# Side-chain changes in an antibody Fv directed at an Oligella DUF4298 protein

A surface that places carboxylates beside hydrophobic side chains poses a double problem: a binder must compensate the charges it strips of water while fitting closely over the nonpolar area. The target here, a DUF4298 domain-containing protein from Oligella (possibly a single domain of it), presents such a site, mostly on helices. All structures and binding changes below are the predictions of a computational model, not experimental observations.

Target sequence: MEQQFKHIKQMEHILNQMNELMETLRTTHAQWAEVQADYDALVSYYGSAQWHADNEAYDRGELPKDLPCGVLSEDAVFNLIAEQQAVAVEFVKLGAEILSK

Starting Fv: VH: EVQLVESGGALVQPGRSLRLSCAASGFIVERKRMHWVRQAPGKGLEWVSGITSEEGKTGYADSVKGRFTISRDNAKNSLYLQVNSLRAEDTALYYCVKMARKLGPGGQLASYFDYWGQGTLVTVSS VL: DIVMTQFPLSLPVTPGEPASISCRSSQSLLYLFGTNLLDWYLQKPGQSPQLLIYLASNRLSGVPDRFSGSGSGTDFTLKISRVEAEDVGVYYCMQNYGDPTFGQGTRLEIK

Predicted structure:
């Protein structure tokens, strides 16, 4: 008796997995959209006159020892910009595939 | 003022080893992507090895993989290339090279070799 | 490895004449948002290489405007509108899409 309805259980499981994923994506998308102004400020800082001046101060040992300075790395912000671009492209590709079915 | 001064090149027999050095001034080596590029006499340029900033991830051309090791000594602000099991085809002028990484026009990501040393000559001869 | 092929390998030019150097890659160098990861270097006699053009078409500050770069994907061109005596040397294209590789070089000479 339960075997003849096994497909309903399987489809219900898929529905639940998809609903969970959609909720996670909506939340993450909202957070990503909200952070864009801060991201733009970070990108504007990178390679600016102030960023260079702060790097010179770092190189002279003038920054507080406990100040996190990862943002002064040439690679750190460069790699973040590249990663956001790559992730954005993958979302466009997946969206196009879904909508073209 | 950025300067890169290579040393340690010599005339050696095949199978020997050398350590090439690059003393940097005007910037902190740990904070930049650094590379070695070589040029055989009368020939073109060949990338040999690179090391990333801070994390220090390394990469090698297939022709030297397993024989060459790139490293740096941050206290001495210096870059090194350990060249082992040298072959005749390793005969070249070895350049220490700094990479620039920045945003170009229109926000495009740019990486290029902005400063080169004068090179140190390695000759591998019987 | 991405193979870079330059043509011609030798380029004799009369001063004041234009010059054109081609570079072809074994795979596309087109990165995200229309960025081509192709640079041009000049090695003058007895000197270390120096950058001329980055991202296919951008002149480095201080490079004369008689130099121009163009192309996309696999095919790239460096042009010199009027060759001067100081332009003598070997020109290299380089890709940085993967681990860097250079073309074989084009020797520009005054004939």
């Amino acid at each position: 008796m339960e075997q003849q309805f096994k497909h309903i259980k399987q489809m219900e499981h898929i529905l639940n997995q998809m609903n969970e994923l959609m909720e996670t994506l909506r939340t993450t998308h909202a957070q990503w959209a909200e952070v864009q102004a801060d991201y733009d400020a970070l990108v504007s800082y990178y390679g600016s006159a102030q960023w260079h001046a702060d790097n010179e101060a770092y190189d002279r040992g003038e920054l507080p020892k406990d100040l996190p300075c990862g943002v002064l790395s040439e690679d750190a912000v460069f790699n973040l910009i590249a990663e956001q671009q790559a992730v954005a492209v993958e979302f466009v590709k997946l969206g196009a595939e879904i909508l073209s079915k | 003022e950025v300067q890169l001064v290579e040393s340690g090149g010599a005339l050696v027999q095949p199978g020997r080893s050398l350590r090439l050095s690059c003393a940097a001034s005007g910037f902190i080596v740990e904070r930049k992507r650094m590379h070695w590029v070589r040029q055989a006499p009368g020939k073109g340029l060949e990338w040999v090895s690179g090391i990333t900033s801070e994390e220090g991830k390394t990469g090698y051309a297939d022709s030297v993989k397993g024989r060459f090791t790139i490293s740096r000594d941050n206290a001495k602000n210096s870059l090194y290339l350990q060249v082992n099991s040298l072959r005749a085809e390793d005969t070249a002028l070895y350049y220490c090279v700094k990479m620039a990484r920045k945003l170009g026009p229109g926000g495009q990501l740019a990486s290029y070799f902005d400063y080169w040393g004068q090179g140190t000559l390695v000759t591998v001869s019987s | 490895d991405i193979v870079m092929t330059q043509f011609p390998l030798s380029l004799p030019v009369t001063p004041g004449e234009p010059a054109s150097i081609s570079c072809r890659s074994s795979q596309s160098l087109l990165y995200l948002f229309g960025t081509n990861l192709l640079d041009w270097y000049l090695q003058k006699p007895g000197q270390s290489p120096q950058l001329l053009i980055y991202l296919a078409s951008n002149r480095l500050s201080g490079v004369p405007d008689r130099f121009s770069g163009s192309g996309s994907g696999t095919d790239f061109t460096l042009k010199i509108s009027r060759v001067e005596a100081e332009d003598v040397g070997v020109y290299y294209c380089m890709q940085n899409y993967g681990d860097p590789t250079f073309g074989q070089g084009t020797r520009l000479e005054i004939k």

Numbering is sequential along each chain and follows no antibody scheme. Binder residues are labelled heavy-chain or light-chain. In the starting complex, basic heavy-chain residues meet target Asp59, Glu74 and Asp75, while nonpolar residues of CDR-H3 and CDR-L1 lie along the helix from target Phe78 to Val89. Each mutant is made from, and compared with, the working design, meaning the best so far.

## 1. Heavy-chain R31Q and R101N

Heavy-chain Arg31, in CDR-H1, forms a salt bridge with target Asp59, rests on Tyr58 and hydrogen-bonds to Asn55 and the Leu72 backbone. Heavy-chain Arg101, in CDR-H3, pairs with target Asp75, hydrogen-bonds to Asn79 and lies against Glu74, Asp75 and Phe78. Replacing both gives a large predicted loss. The mutant cannot be placed reliably on the target, plausibly because short, neutral amides lack the reach and charge of arginine.

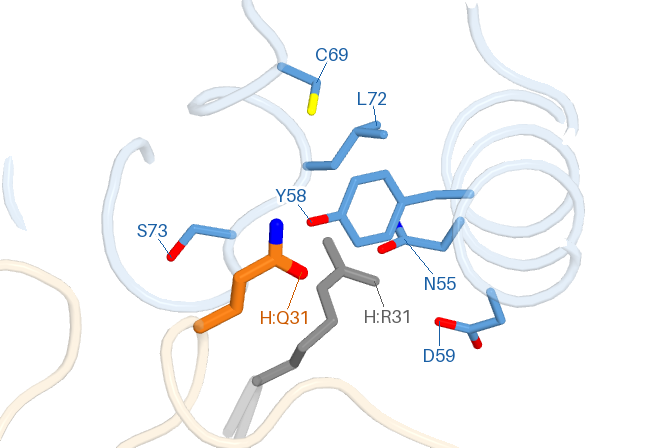
Heavy-chain R31Q near target Asn55, Tyr58 and Asp59, with the old side chain gray, the new one orange and target residues blue. These views use one predicted model apiece and draw its polar contacts as dashes; the text follows the consensus of the predictions, so the two can differ.

## 2. Heavy-chain L109F and light-chain F33A

Heavy-chain Leu109, in CDR-H3, covers target Phe78, Ile81 and Ala82, and light-chain Phe33, in CDR-L1, leans on target Gln85. The mutant is expected to be a weaker binder. The new phenylalanine keeps the leucine's partners and reaches Gln85, which the alanine only grazes. Lost light-chain packing or a poorer fit of the new ring could be responsible.

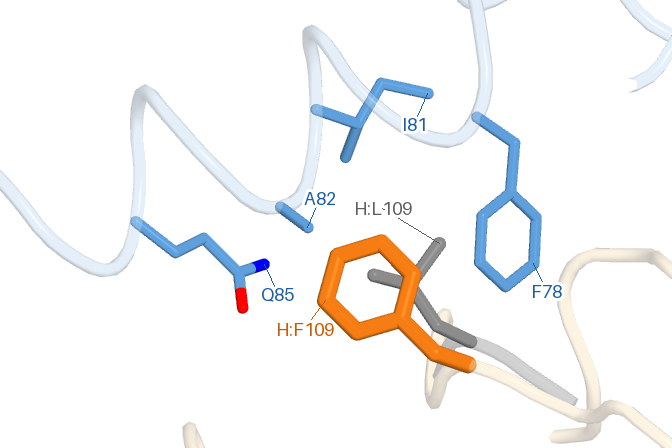
Heavy-chain L109F with target Phe78, Ile81, Ala82 and Gln85.

## 3. Heavy-chain K32I and R101F

Heavy-chain Lys32, in CDR-H1, forms a salt bridge with target Glu74, next to the one between heavy-chain Arg101 and target Asp75. With both made hydrophobic, the Fv is far less likely to bind, by the model. No dependable arrangement emerges, perhaps because the adjacent carboxylates now face groups that cannot offset their charge.

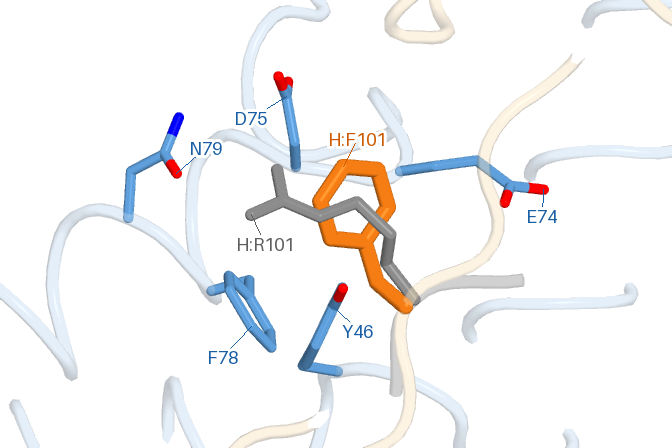
Heavy-chain R101F with target Glu74, Asp75, Phe78 and Asn79.

## 4. Heavy-chain K32F

This change alone removes the amine that heavy-chain Lys32 offers target Glu74. The result is a predicted loss. The binding geometry becomes uncertain, which suggests that the lysine's ion pair helps to position the Fv and that an aromatic ring is no substitute.

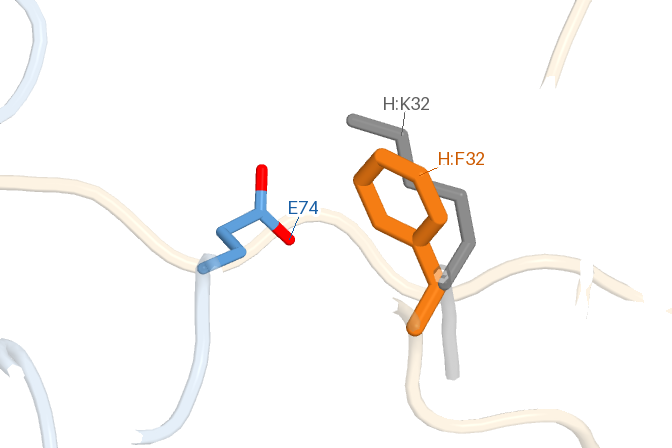
Heavy-chain K32F beside target Glu74.

## 5. Heavy-chain L109N and light-chain Y31M

Heavy-chain Leu109 sits on the nonpolar patch around target Phe78, whereas light-chain Tyr31, in CDR-L1, only brushes target Ala82. The model makes this mutant less likely to bind. It yields no trustworthy complex. A polar amide probably suits the patch poorly, although the light-chain change may contribute.

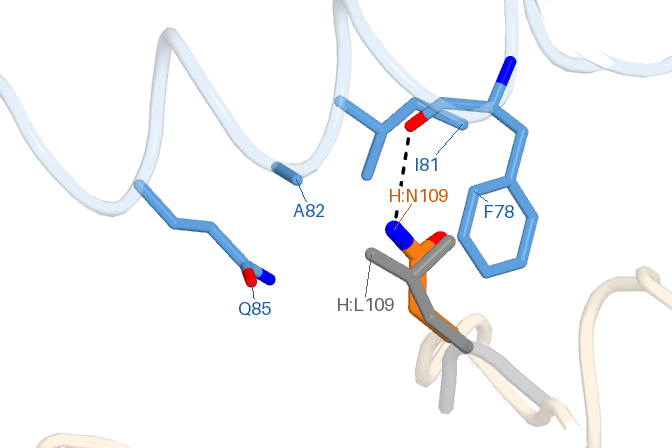
Heavy-chain L109N with target Phe78, Ile81 and Ala82.

## 6. Heavy-chain K32R and L109M

These changes preserve the charge of heavy-chain Lys32, which pairs with target Glu74, and the hydrophobicity of heavy-chain Leu109, which covers target Phe78, Ile81 and Ala82. A weaker binder is expected. Methionine keeps the leucine's partners, but arginine makes only marginal contact with Glu74. The missing salt bridge is a likely cause, implying that geometry matters here as well as charge.

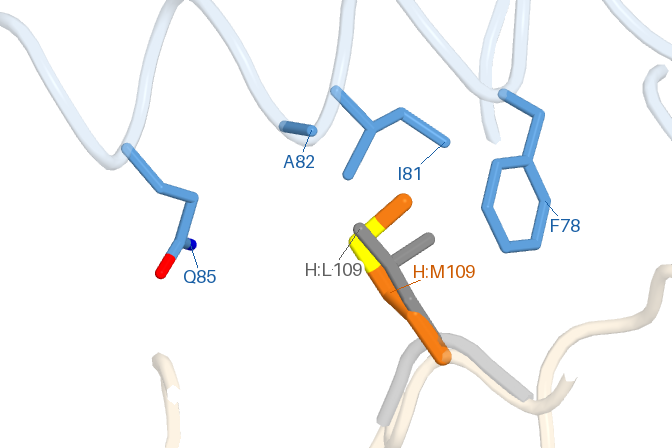
Heavy-chain L109M with target Phe78, Ile81 and Ala82.

## 7. Heavy-chain I28L and G104L

Heavy-chain Ile28, in CDR-H1, rests against target Asp59, and heavy-chain Gly104, in CDR-H3, has no persistent partner. The pair brings a predicted gain and enters the working design. Heavy-chain Leu28 still meets Asp59, and Leu104 makes no lasting contact. Elsewhere, the backbone of heavy-chain Gly107 gains a hydrogen bond to target Gln85, while heavy-chain Arg101 loses its packing against Asp75 but keeps the salt bridge. Replacing a flexible glycine may reshape the loop, though neither change is tested alone here.

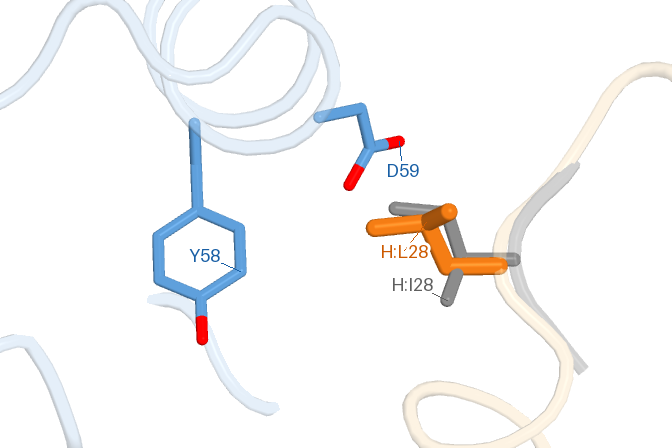
Heavy-chain I28L near target Tyr58 and Asp59.

## 8. Heavy-chain S111L

Heavy-chain Ser111, in CDR-H3, makes only glancing contact with target Phe78. Enlarging it causes a large predicted loss. The complex can no longer be modelled with confidence. The serine's sparse contacts do not explain this, but leucine may crowd the interface or distort the loop.

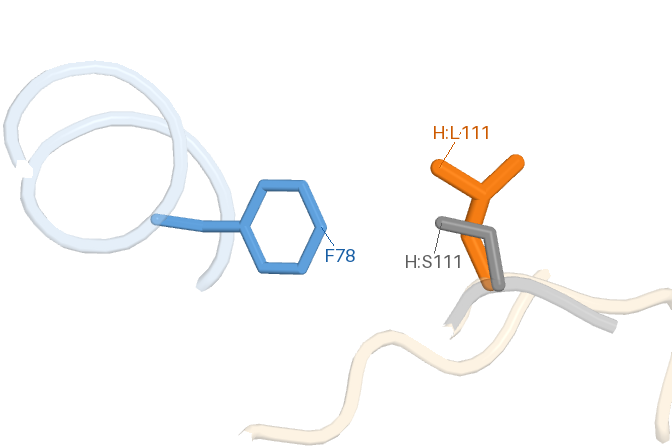
Heavy-chain S111L near target Phe78.

## 9. Heavy-chain S53T and G107R

Heavy-chain Ser53, in CDR-H2, lies against target Asp75 and hydrogen-bonds to it through side chain and backbone. The backbone of heavy-chain Gly107 bonds to target Gln85. This mutant is expected to be a stronger binder and becomes the working design.

Threonine retains the Asp75 interactions and adds a hydrogen bond to target Ser73. Arginine gives up the Gln85 bond but forms a salt bridge with target Asp40 and lies on Val43. Light-chain Leu32 trades target Val89 for Ala82, and light-chain Phe33 reaches Ile81. Engaging another carboxylate is a plausible benefit, but the two changes cannot be separated.

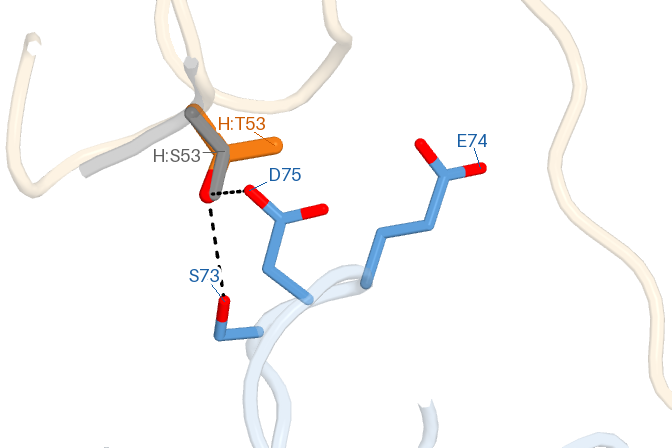
Heavy-chain S53T with target Ser73, Glu74 and Asp75.

## 10. Heavy-chain T53S and E54R

In CDR-H2, heavy-chain Thr53 bonds to target Ser73 and Asp75, and heavy-chain Glu54 touches and bonds to Ser73. By the model, the mutant is much less likely to bind. Serine keeps the threonine's hydrogen bonds but not its packing. Arginine lies against target Tyr58 and Ser73 without a hydrogen bond, and heavy-chain Arg31 loses its bond to the Leu72 backbone. The added cation finds no acid partner and may disturb Arg31, although the reversion could share the cost.

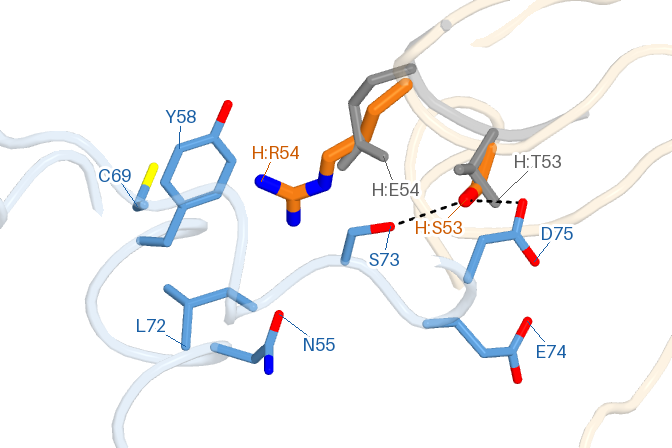
Heavy-chain T53S and E54R with target Tyr58, Leu72, Ser73 and Asp75.

## 11. Heavy-chain R31Y and R33Q

These CDR-H1 arginines form salt bridges, heavy-chain Arg31 with target Asp59 and heavy-chain Arg33 with target Asp75. The predicted loss is large. Tyrosine lies on target Tyr58, Leu72 and Ser73 and makes a backbone hydrogen bond with Glu74, while glutamine bonds to Asp75. Heavy-chain Glu54 also loses its bond to Ser73. The new neutral contacts apparently cannot replace the ion pairs.

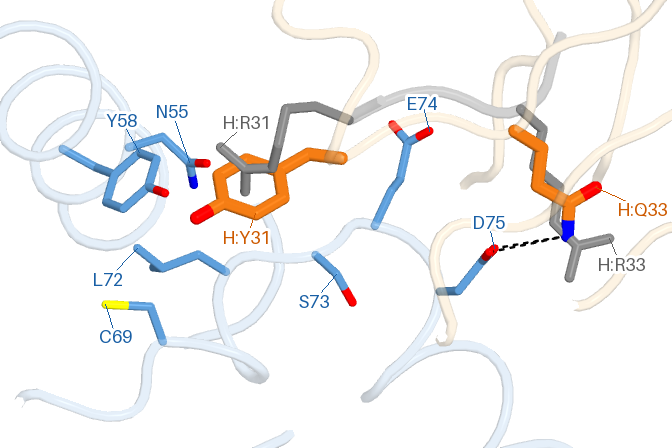
Heavy-chain R31Y and R33Q with target Tyr58, Leu72, Ser73, Glu74 and Asp75.

## 12. Heavy-chain A100E and R101Y

In CDR-H3, heavy-chain Ala100 skims target Glu74, and heavy-chain Arg101 engages Glu74, Asp75, Phe78 and Asn79. The mutant is expected to be a much weaker binder. Glutamate puts negative charge close to Glu74. Tyrosine packs in the same area and bonds to Glu74 through its backbone, but the Asp75 salt bridge and Asn79 bond disappear, as do some hydrogen bonds from heavy-chain Thr53. Repulsion and lost charge pairing probably both contribute.

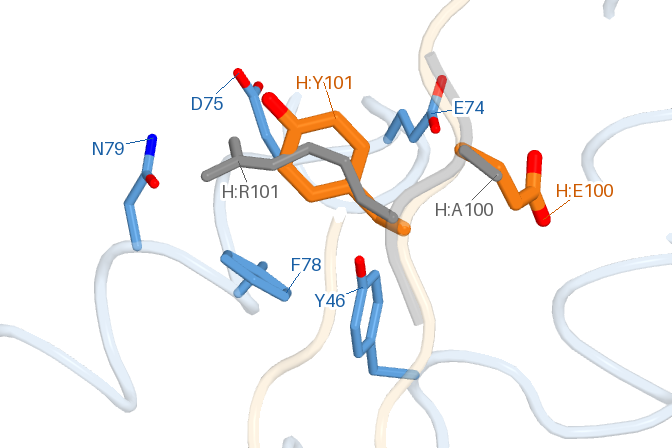
Heavy-chain A100E and R101Y with target Glu74, Asp75, Phe78 and Asn79.

## 13. Heavy-chain K102E

Heavy-chain Lys102, in CDR-H3, scarcely reaches target Phe78. Reversing its charge leaves predicted binding essentially unchanged, and the working design keeps lysine. Glutamate is equally peripheral, suggesting that charge matters mainly where it directly faces a target carboxylate.

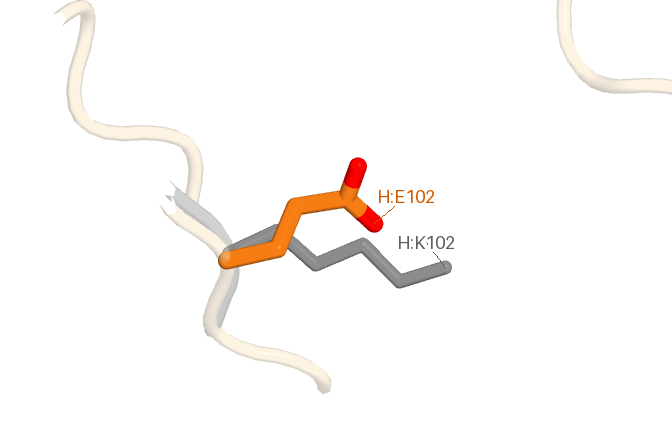
Heavy-chain K102E, with no target residue near enough to be drawn.

## 14. Light-chain L32F

Light-chain Leu32, in CDR-L1, lies over target Ala82, Gln85 and Ala86. The mutant is more likely to bind, by the model, and the change is carried forward. Phenylalanine has the same partners. Its broad ring may cover more of the shallow helical surface left by the small alanines.

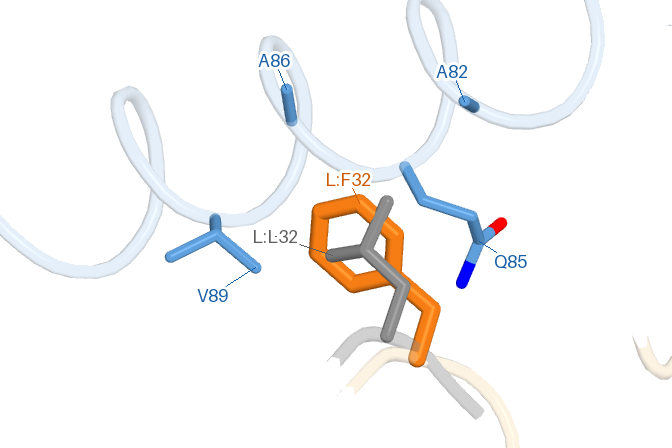
Light-chain L32F with target Ala82, Gln85, Ala86 and Val89.

## 15. Heavy-chain L28K and L109F

Heavy-chain Leu28 touches target Asp59, and heavy-chain Leu109 covers target Phe78, Ile81 and Ala82. A large predicted loss follows. Both replacements keep these partners, but lysine forms no salt bridge with Asp59. Heavy-chain Arg107 leaves target Val43, and light-chain Phe33 leaves Ile81. The bulkier ring may displace its neighbours, consistent with mutant 2, though neither mutant isolates it.

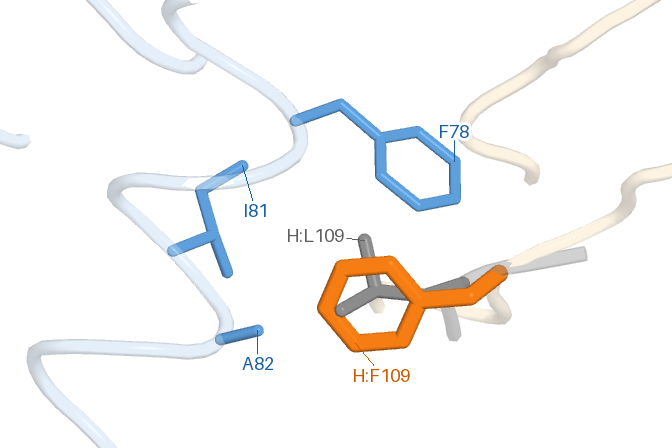
Heavy-chain L109F with target Phe78, Ile81 and Ala82.

## 16. Heavy-chain R31S

At this stage heavy-chain Arg31 engages target Asn55, Tyr58 and Asp59. With serine in its place, the Fv is expected to be a weaker binder. Serine only hydrogen-bonds to Asp59, while heavy-chain Leu28 and Glu30 pick up contacts with Tyr58. This single change suggests that a hydrogen bond cannot match the arginine's combination of charge and reach.

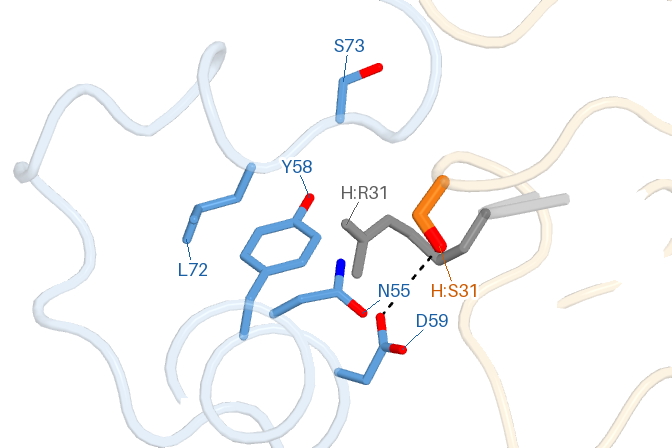
Heavy-chain R31S with target Asn55, Tyr58 and Asp59.

## 17. Heavy-chain L28I and R31Q

Both residues meet target Asp59, heavy-chain Leu28 by packing and heavy-chain Arg31 by a salt bridge. The outcome is a predicted loss. Isoleucine keeps its contact, but glutamine offers only a hydrogen bond to Asp59 and misses Asn55 and Tyr58. By analogy with mutant 16, removing the arginine is the likelier cause.

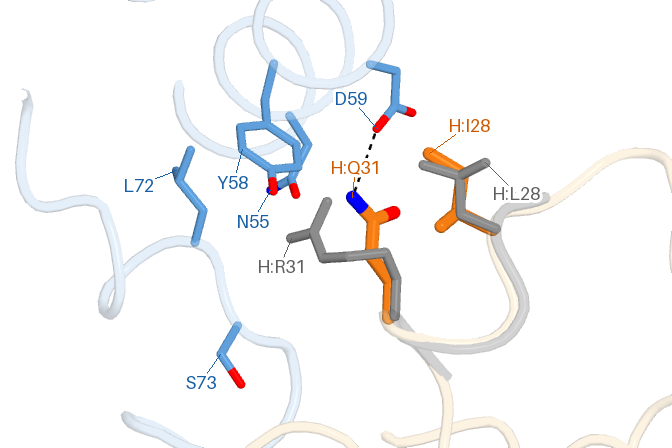
Heavy-chain L28I and R31Q with target Asn55, Tyr58 and Asp59.

## The best design and what the predictions favor

The best design is mutant 14, which carries heavy-chain I28L, S53T, G104L and G107R and light-chain L32F. Its interface is modelled with confidence, and it is expected to be a much stronger binder than the starting Fv.

Final Fv: VH: EVQLVESGGALVQPGRSLRLSCAASGFLVERKRMHWVRQAPGKGLEWVSGITTEEGKTGYADSVKGRFTISRDNAKNSLYLQVNSLRAEDTALYYCVKMARKLLPGRQLASYFDYWGQGTLVTVSS VL: DIVMTQFPLSLPVTPGEPASISCRSSQSLLYFFGTNLLDWYLQKPGQSPQLLIYLASNRLSGVPDRFSGSGSGTDFTLKISRVEAEDVGVYYCMQNYGDPTFGQGTRLEIK

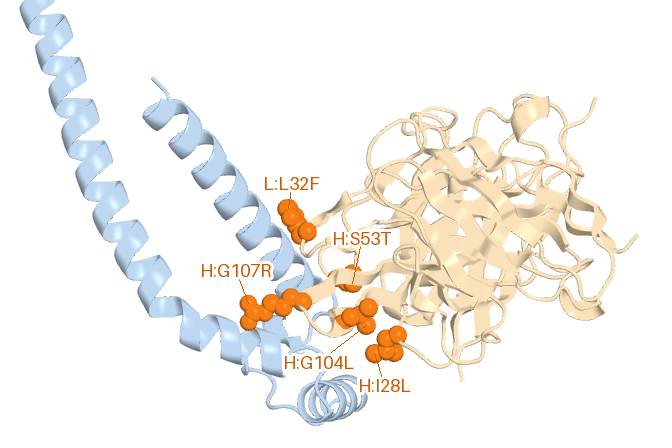
The final complex, with the target pale blue, the binder pale orange and side chains that differ from the start as orange spheres.

The predictions favor well-placed cations against the target's carboxylates: heavy-chain Arg31 for Asp59, Lys32 for Glu74, Arg33 and Arg101 for Asp75, and Arg107 for Asp40. Support is most direct at positions 31 and 32, since the others change only in pairs. Heavy-chain Thr53 and Glu54 supply hydrogen bonds around target Ser73 and Asp75.

On the nonpolar surface, the predictions favor heavy-chain Leu109 over target Phe78, Ile81 and Ala82, and light-chain Phe32 over Ala82, Gln85 and Ala86. Heavy-chain Leu103 and light-chain Phe33 complete the packing around target Ile81.

They argue against neutralizing the salt bridges, placing an acid beside target Glu74 or putting a bulky residue at heavy-chain position 111. Positive charge without a matching carboxylate in reach shows no predicted benefit.